The target was a histidine phosphatase from Schaalia, and the sequence used may be just one domain of it.

Target sequence: MAAPPCSVNNGEMEHTLVLVRHAHAEPYADGGDHARPLSSRGHEQARLLGQRLAQILPTCDVAVYSDARRTQETAEHLLRACPAEVAWADRSLYTAYPKDILTLISQINDARTLVIIGHEPTISEVGSLLAIDSHAISRGVPTATALVLRHNAEWSTLHDQQCELEVLYQG

Starting binder, a 71-residue minibinder: MSRAVRRAYRRAIRVLRRVLRRLGEPRVRFDLSNPNYWLSPSGRFAVFRFRFRDSRGRDRSVLIAVRIRRR

Backbone model:
């Protein structure tokens, strides 16, 4: 019953957006909140999530992640398992509102598979905005959760409530 | 800069105008004569960096990724 991963069949115009809440982080760090690293649990969560993503994403065109330590470390695990053609840290994702993520998507219009690693509540808020059915994420999502949003058109045509949502919880 | 990269750059400029409108900065101007960019290892993507000062006087940077089309 699982949907075919990534529409590898004929005539694809499918675009996949993966929104990720970073993995579990230490509660404190010298240097403040931005510098908080992943905990041991967080490193294991991110490693397992990367394995899950690799099973459903044949390729990743672009990955963008908040420049916080915990999101960069989450990205390192995910990209080891599912390498991206291009990846970068983006400071605007650290304190992003939903519209900042939507703007970022418009910057990467040519990507068919886009991974964005950020923070709650913004990750689940964008997921809820874009998903046809968002009931599974209405209360937010745990650390190291990926929201896989599939859309059958260019990102420039993206509107509210158009994406099929699949939620991947950490292993 | 190859022809394919020049075509990608022209597409990146069109994307930039849309992004600037979303950011509330439609009047920002750029020197477009010497693009700041890099290619993905496979050569399938270019990432162009556009730096500007916003209407509040802050230095900003926008990265725009476009696919390289070899035709």
């Amino acid at each position: 019953m699982a949907a075919p991963p990534c529409s590898v069949n004929n005539g694809e115009m499918e675009h996949t957006l993966v929104l990720v809440r970073h993995a579990h982080a230490e509660p404190y760090a010298d240097g403040g909140d931005h510098a908080r690293p992943l905990s041991s649990r967080g490193h294991e969560q991110a490693r397992l999530l990367g394995q899950r993503l690799a099973q459903i994403l044949p390729t990743c065109d672009v990955a963008v992640y908040s420049d916080a330590r915990r999101t960069q470390e989450t990205a390192e695990h995910l990209l080891r398992a599912c390498p991206a053609e291009v990846a970068w840290a983006d400071r605007s994702l650290y304190t992003a509102y939903p519209k900042d993520i939507l703007t970022l998507i418009s910057q990467i219009n040519d990507a068919r598979t886009l991974v964005i690693i950020g923070h709650e509540p913004t990750i689940s808020e964008v997921g809820s905005l874009l998903a046809i059915d968002s009931h599974a994420i209405s209360r937010g999502v745990p650390t190291a959760t990926a929201l896989v949003l599939r859309h059958n058109a260019e990102w420039s045509t993206l509107h509210d409530q158009q994406c099929e949502l699949e939620v991947l919880y950490q292993g | 800069m190859s022809r394919a990269v020049r075509r990608a750059y022209r597409r990146a400029i069109r994307v930039l105008r849309r992004v600037l409108r979303r950011l509330g900065e439609p009047r920002v101007r750029f020197d477009l004569s010497n693009p700041n960019y890099w290619l993905s290892p496979s050569g399938r993507f270019a990432v162009f960096r556009f730096r500007f000062r916003d209407s509040r006087g802050r230095d900003r940077s926008v990265l725009i990724a476009v696919r390289i089309r070899r035709r």

The site on the target combined a hydrophobic strand surface (V62, V86, W88), a helix carrying T103, S106 and Q107, and loops carrying N109 and the acidic D61, E85 and D110. The binder met it with its first helix, its second and third strands, and nearby loops. All structures and binding outcomes here were computed predictions, not measurements.

The first candidate changed V to P at position 66, in the binder's third strand, where the valine only grazed target D110. Engineered into the starting design, the mutation greatly loosened predicted binding. The variant could not be placed reliably on the target. Proline lacks a backbone NH and restricts the backbone's shape, so it may have disrupted this stretch of strand.

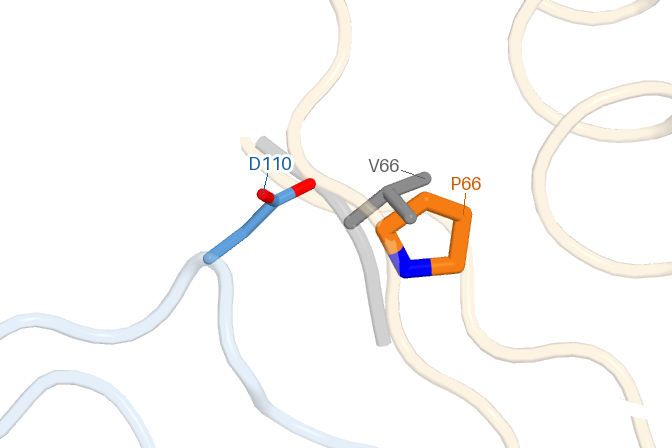
V to P at position 66 beside target D110, with the old side chain in gray, the new one in orange and the target in blue. Here and below, any dashes link polar atoms that lie close in one sampled model; the text goes by what most predictions agree on, which may be fewer bonds.

The next candidate changed L to P at position 63, in the same strand. The leucine lay against target W88, and its backbone hydrogen-bonded to Q107. This variant was predicted to be a better binder than the starting design and became the best design so far. The proline kept both interactions, and binder F45 gained contact with target V62. The backbone here probably already suited proline, whose ring could stiffen it while still covering the tryptophan.

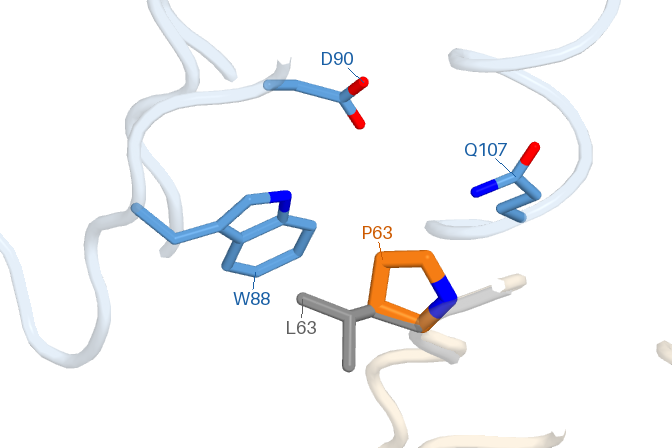
L to P at position 63, with target W88, D90 and Q107.

Then came F to Y at position 45, in the second strand, where the ring rested against target D61, V62, E85, D110 and A111. In the model, the variant engaged the target less strongly than the best design so far and was dropped. The tyrosine hydrogen-bonded to the backbone of target D110 and touched V86, but left V62 and A111. Binder R11 also lost its salt bridge to D110, and binder S40 its hold on E85. Making room for the hydroxyl seems to have cost more than the new bond returned.

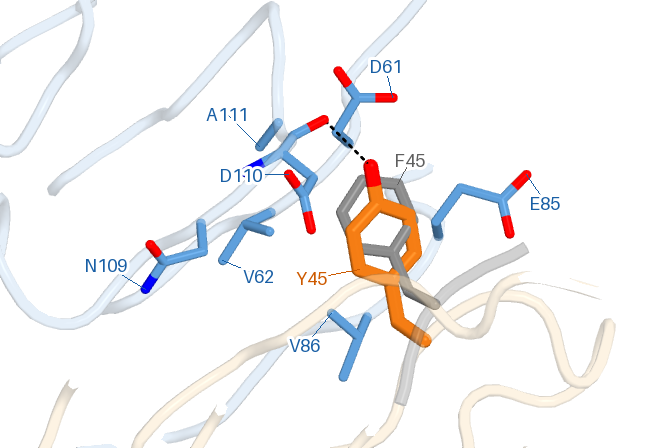
F to Y at position 45, with target D61, V62, E85, V86, D110 and A111.

Two mutations in the first helix followed: R to I at position 11 and V to T at position 19. The arginine had formed a salt bridge with target D110, and the valine had touched Q107. Together they tightened predicted binding and were carried forward. I11 settled against target N109, while T19 stayed on Q107. Binder A65 and R67 gained backbone-to-backbone hydrogen bonds with N109, and R67 now paired its charge with D110, though its backbone bond to that residue went. Closer strand pairing plausibly explained the gain, but neither mutation was tested alone.

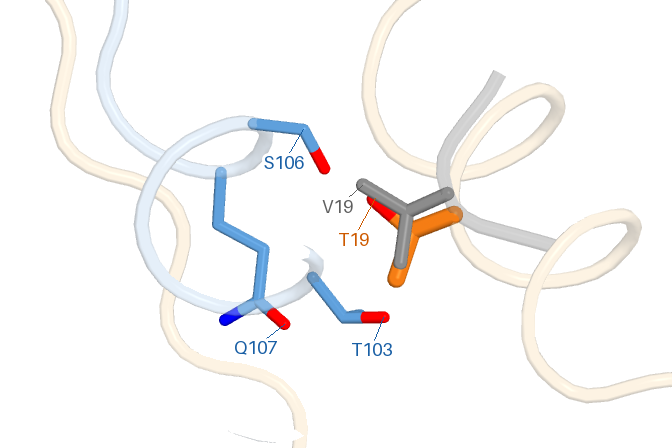
V to T at position 19, with target T103, S106 and Q107.

The next candidate changed T back to V at position 19 and R to A at position 22. The threonine had contacted target Q107, and the arginine T103 and S106. The variant was predicted to be about as good a binder as the best design so far, which stayed in place. V19 still touched Q107, A22 made no lasting contact, and binder R18 lost its hydrogen bond to the backbone of target S106. This edge of the interface appeared forgiving, although opposing effects could have cancelled.

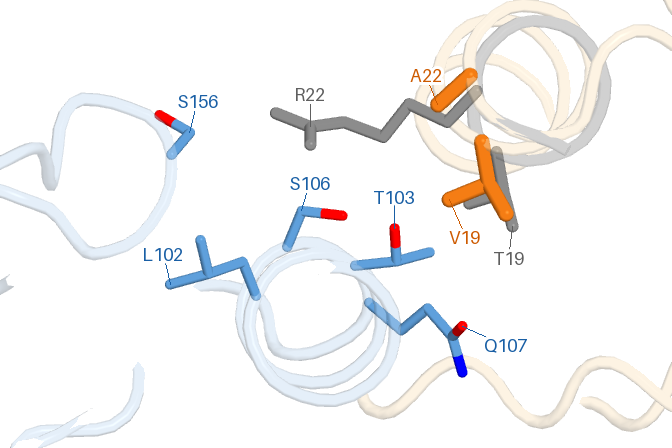
T to V at position 19 and R to A at position 22, with target T103, S106 and Q107.

Another paired R to A at position 44, in a loop, with I to R at position 64, in the third strand. R44 had formed a salt bridge with target E85, and I64 had leaned on Q107. The variant was predicted to engage the target far less strongly and was discarded. No dependable bound arrangement emerged. Losing the charge pair, forcing a long charged side chain into a hydrophobic position, or both could have been responsible.

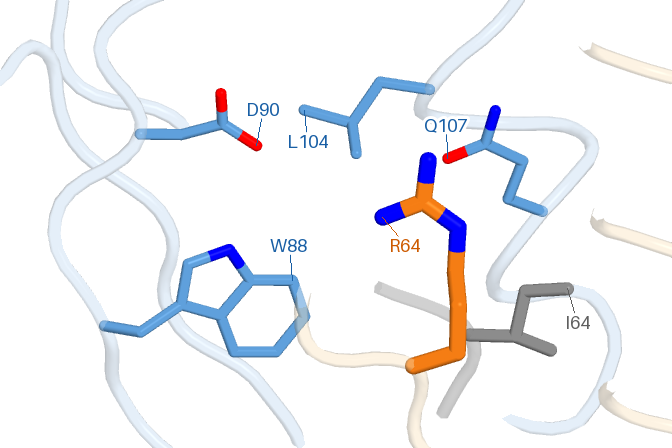
I to R at position 64, with target W88, D90, L104 and Q107.

Next were R to M at position 44 and R to L at position 67. R44 had paired with target E85, while R67, in the third strand, had formed salt bridges with D61 and D110 and hydrogen bonds to the backbones of N109 and D110. Introduced into the best design so far, the mutations sharply loosened predicted binding and were not kept. M44 still touched E85, and L67 retained the N109 backbone bond and contact with D110, but their salt bridges were gone. Binder I11, R18 and S40 lost interactions too. Hydrophobic contact apparently could not replace positive charge against these acidic loops.

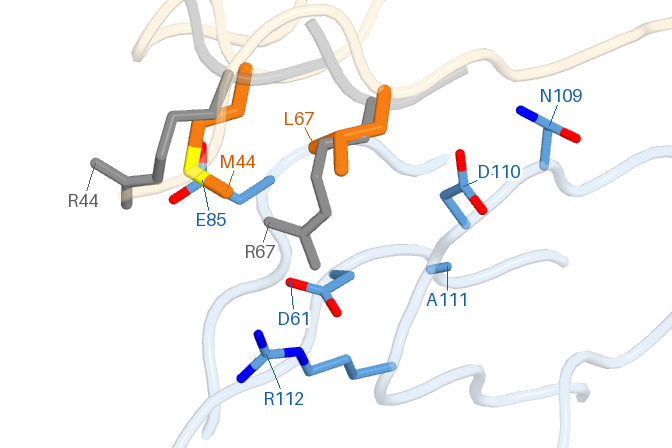
R to L at position 67 and R to M at position 44, with target D61, E85, N109 and D110.

The following candidate combined R to Q at position 18, T to V at position 19, N to D at position 36 and W to E at position 38. In the helix, R18 had hydrogen-bonded to the backbone of target S106 and T19 had touched Q107. In the first strand, W38 had touched target W88, while N36 had no regular partner. This was a better predicted binder and became the best design so far. V19 stayed on Q107, and binder V15 gained contact with target N109, but Q18, D36 and E38 held nothing consistently. The contacts did not really explain the gain, and no single mutation could be credited.

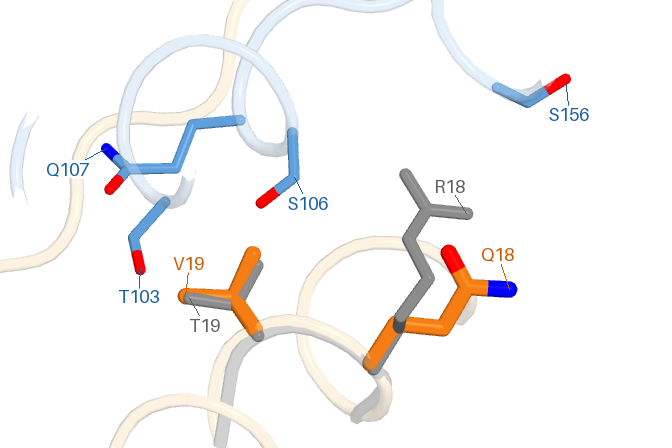
T to V at position 19 and R to Q at position 18, with target T103, S106 and Q107.

P to E at position 41 replaced a loop residue that just brushed target E85. The variant engaged the target about as strongly in the prediction and was not adopted. The glutamate found no stable partner, perhaps because it could turn toward solvent, away from the like charge.

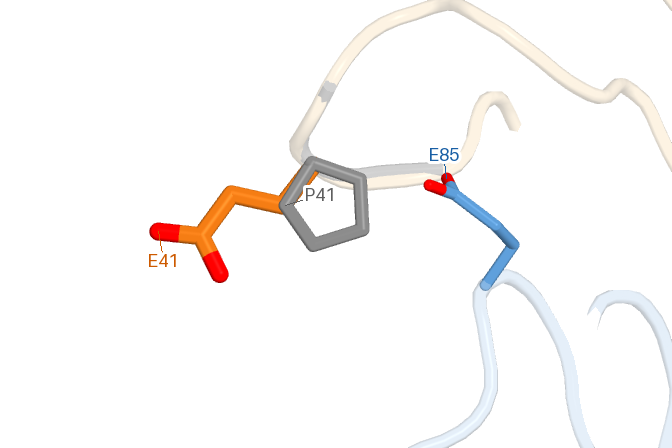
P to E at position 41, with target E85.

Then came R to P at position 22, S to N at position 42, F to Y at position 45 and R to V at position 67. R22 had touched target T103 and S106, S42 had hydrogen-bonded to E85, F45 had sat among D61, V62, E85 and A111, and R67 had held D61, N109 and D110. The mutations greatly weakened predicted binding and were rejected. The model gave no trustworthy placement. Tyrosine had already hurt by itself, and a proline in the helix or the loss of the R67 charge may have added to the damage.

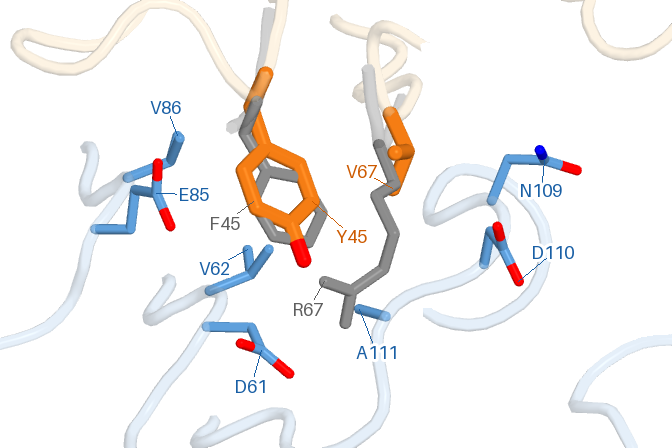
F to Y at position 45 and R to V at position 67, with target D61, V62, E85, N109 and D110.

Another candidate changed R to F at position 44 and V to E at position 66. The arginine had paired with target E85, and the valine had lightly touched N109. It was predicted to be a far worse binder than the best design so far and was set aside. F44 hardly reached E85. E66 hydrogen-bonded to N109 but sat near the negative D110, and binder I11 and V15 lost their target contacts. The missing salt bridge and the new repulsion were both plausible causes.

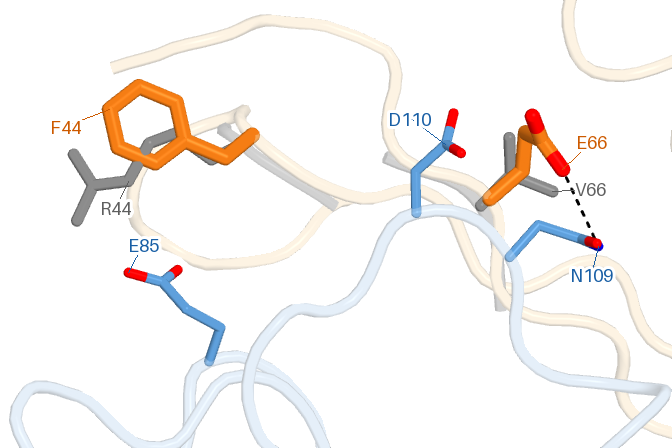
V to E at position 66 and R to F at position 44, with target E85, N109 and D110.

S to T at position 33 altered a loop residue with no persistent target contact. Modelled engagement was about as strong as before, and the mutation was not retained. The threonine also stayed clear of the target, so its extra methyl group presumably had nothing to act on.

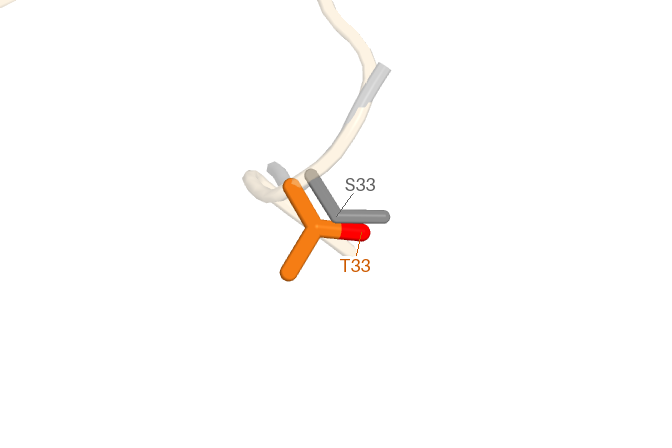
S to T at position 33, with no target residue near enough to draw.

S to T at position 33 was then combined with R to D at position 71, the binder's C-terminal residue. Neither original residue held the target. The mutations roughly preserved predicted binding, leaving the best design so far unchanged. Neither new residue made a lasting contact, which likely explained why even a charge reversal was tolerated.

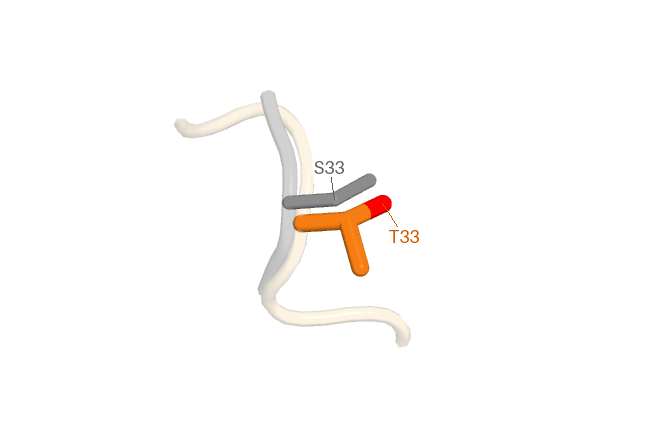
S to T at position 33, without any target residue in drawing range.

The next candidate carried R to P at position 3, early in the first helix and off the interface, and P to E at position 41, where the proline skimmed target E85. It was computed to be about as good a binder and was not taken forward. Neither replacement engaged the target steadily. Proline is often tolerated in a helix's first turn, which may have applied here.

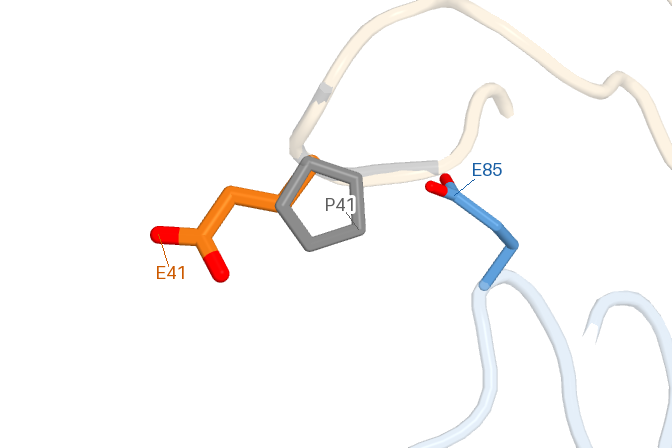
P to E at position 41, shown near target E85.

Y to H at position 9 changed a helix residue with no regular target partner. The variant was expected to engage the target about as strongly as the best design so far, which was retained. The histidine had no partner either, suggesting that this position lay outside the binding face.

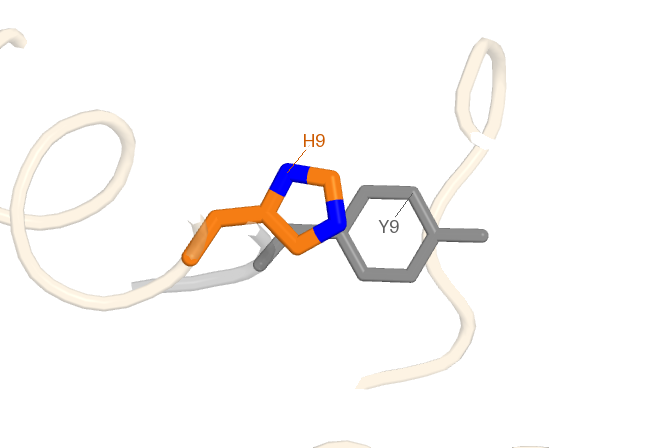
Y to H at position 9, with no target residue close enough to show.

Another candidate changed V to K at position 19, R to I at position 22, V to H at position 47 and R to D at position 49. V19 had touched target Q107, and R22 had touched T103 and S106. In the second strand, V47 had covered target V86 and W88, while R49 only grazed W88. These mutations loosened predicted binding severely and were dropped. No reliable complex was obtained. A polar histidine on the hydrophobic patch was a reasonable suspect, but its effect could not be separated from the others.

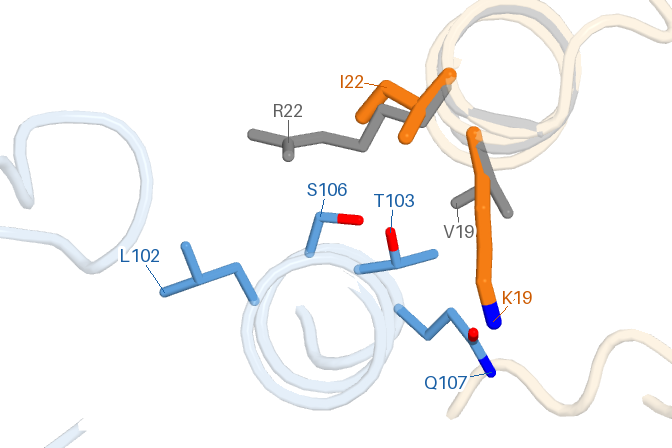
V to K at position 19 and R to I at position 22, laid onto the earlier design's pose, with target L102, T103, S106 and Q107.

Next came P to E at position 41, I to Q at position 64, A to V at position 65 and R to N at position 69. P41 had brushed target E85, and I64 had contacted Q107. A65 had touched W88 and paired with the backbones of Q107 and N109, and R69, in a loop, had formed a salt bridge with D110. The variant was a far worse predicted binder and was not kept. E41 and Q64 made much the same contacts as before. V65 additionally reached target I108 but lost the N109 bond, N69 let go of D110, and binder I11 and V15 came off the target. The larger valine may have pried the backbones apart, though the lost charge could have mattered as much.

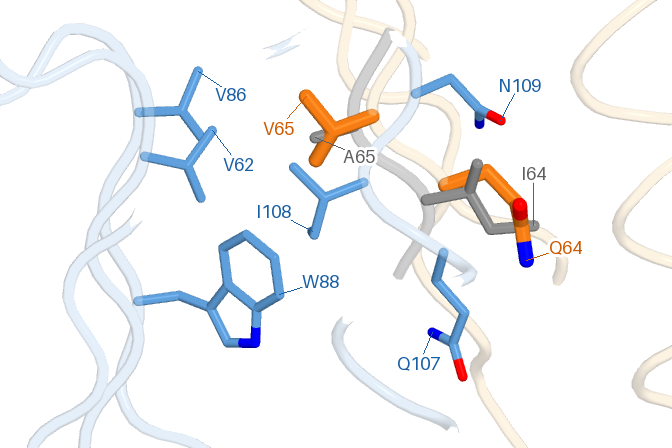
A to V at position 65 and I to Q at position 64, with target W88, Q107, I108 and N109.

Y to H at position 9 was also paired with R to D at position 71, both at sites without sustained target contact. The variant was predicted to engage the target about as strongly as the best design so far and did not replace it. Both new residues remained off the interface, consistent with their earlier showings.

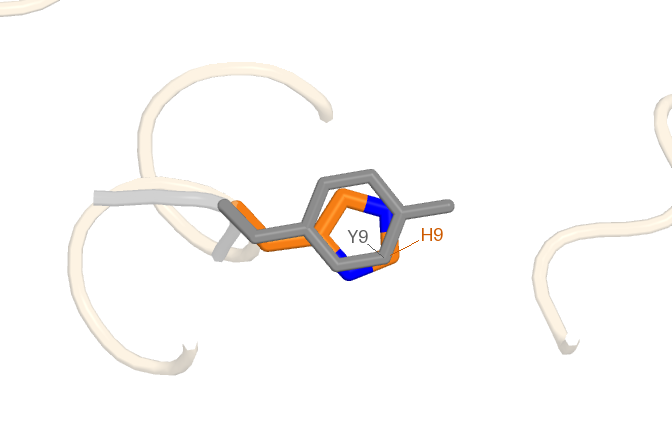
Y to H at position 9, with no target residue close enough to appear.

The best design overall was the one that gained Q18, D36 and E38 on top of the earlier P63 and I11, with position 19 returned to valine. It was predicted to bind far better than the starting design, with a confidently modelled interface.

Final sequence: MSRAVRRAYRIAIRVLRQVLRRLGEPRVRFDLSNPDYELSPSGRFAVFRFRFRDSRGRDRSVPIAVRIRRR

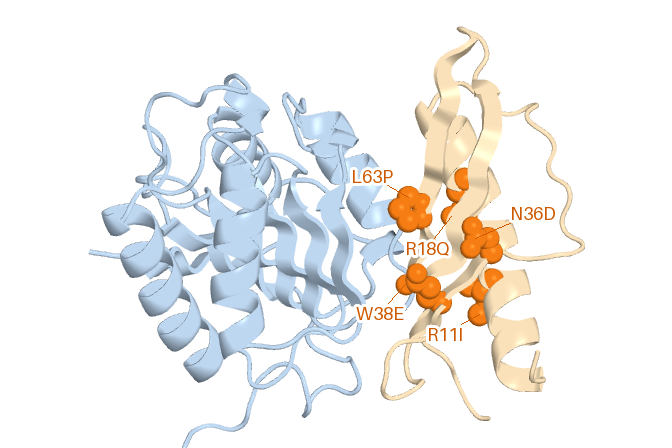
The final complex, with the target in pale blue, the binder in pale orange and side chains that differ from the start as orange spheres.

For this target, the predictions favored a binder strand paired closely with the backbone of target Q107 and N109, with proline at 63, isoleucine at 64, a small alanine at 65 and valine at 66. They favored hydrophobic side chains around it: binder F45 against target V62 and A111, V47 on V86 and W88, and I11, V15 and V19 along N109 and Q107. The acidic loops were best met by binder arginines at 44, 67 and 69, with S40 and S42 hydrogen-bonding to target E85. Binder positions 3, 9, 33, 41 and 71 tolerated the replacements tried.

The clearest things to avoid, each tested alone, were proline at 66 and tyrosine at 45. On the less direct evidence of combined mutations, the predictions also disfavored removing those arginines, placing a charge at 64 or 66, enlarging 65, or putting a polar residue at 47.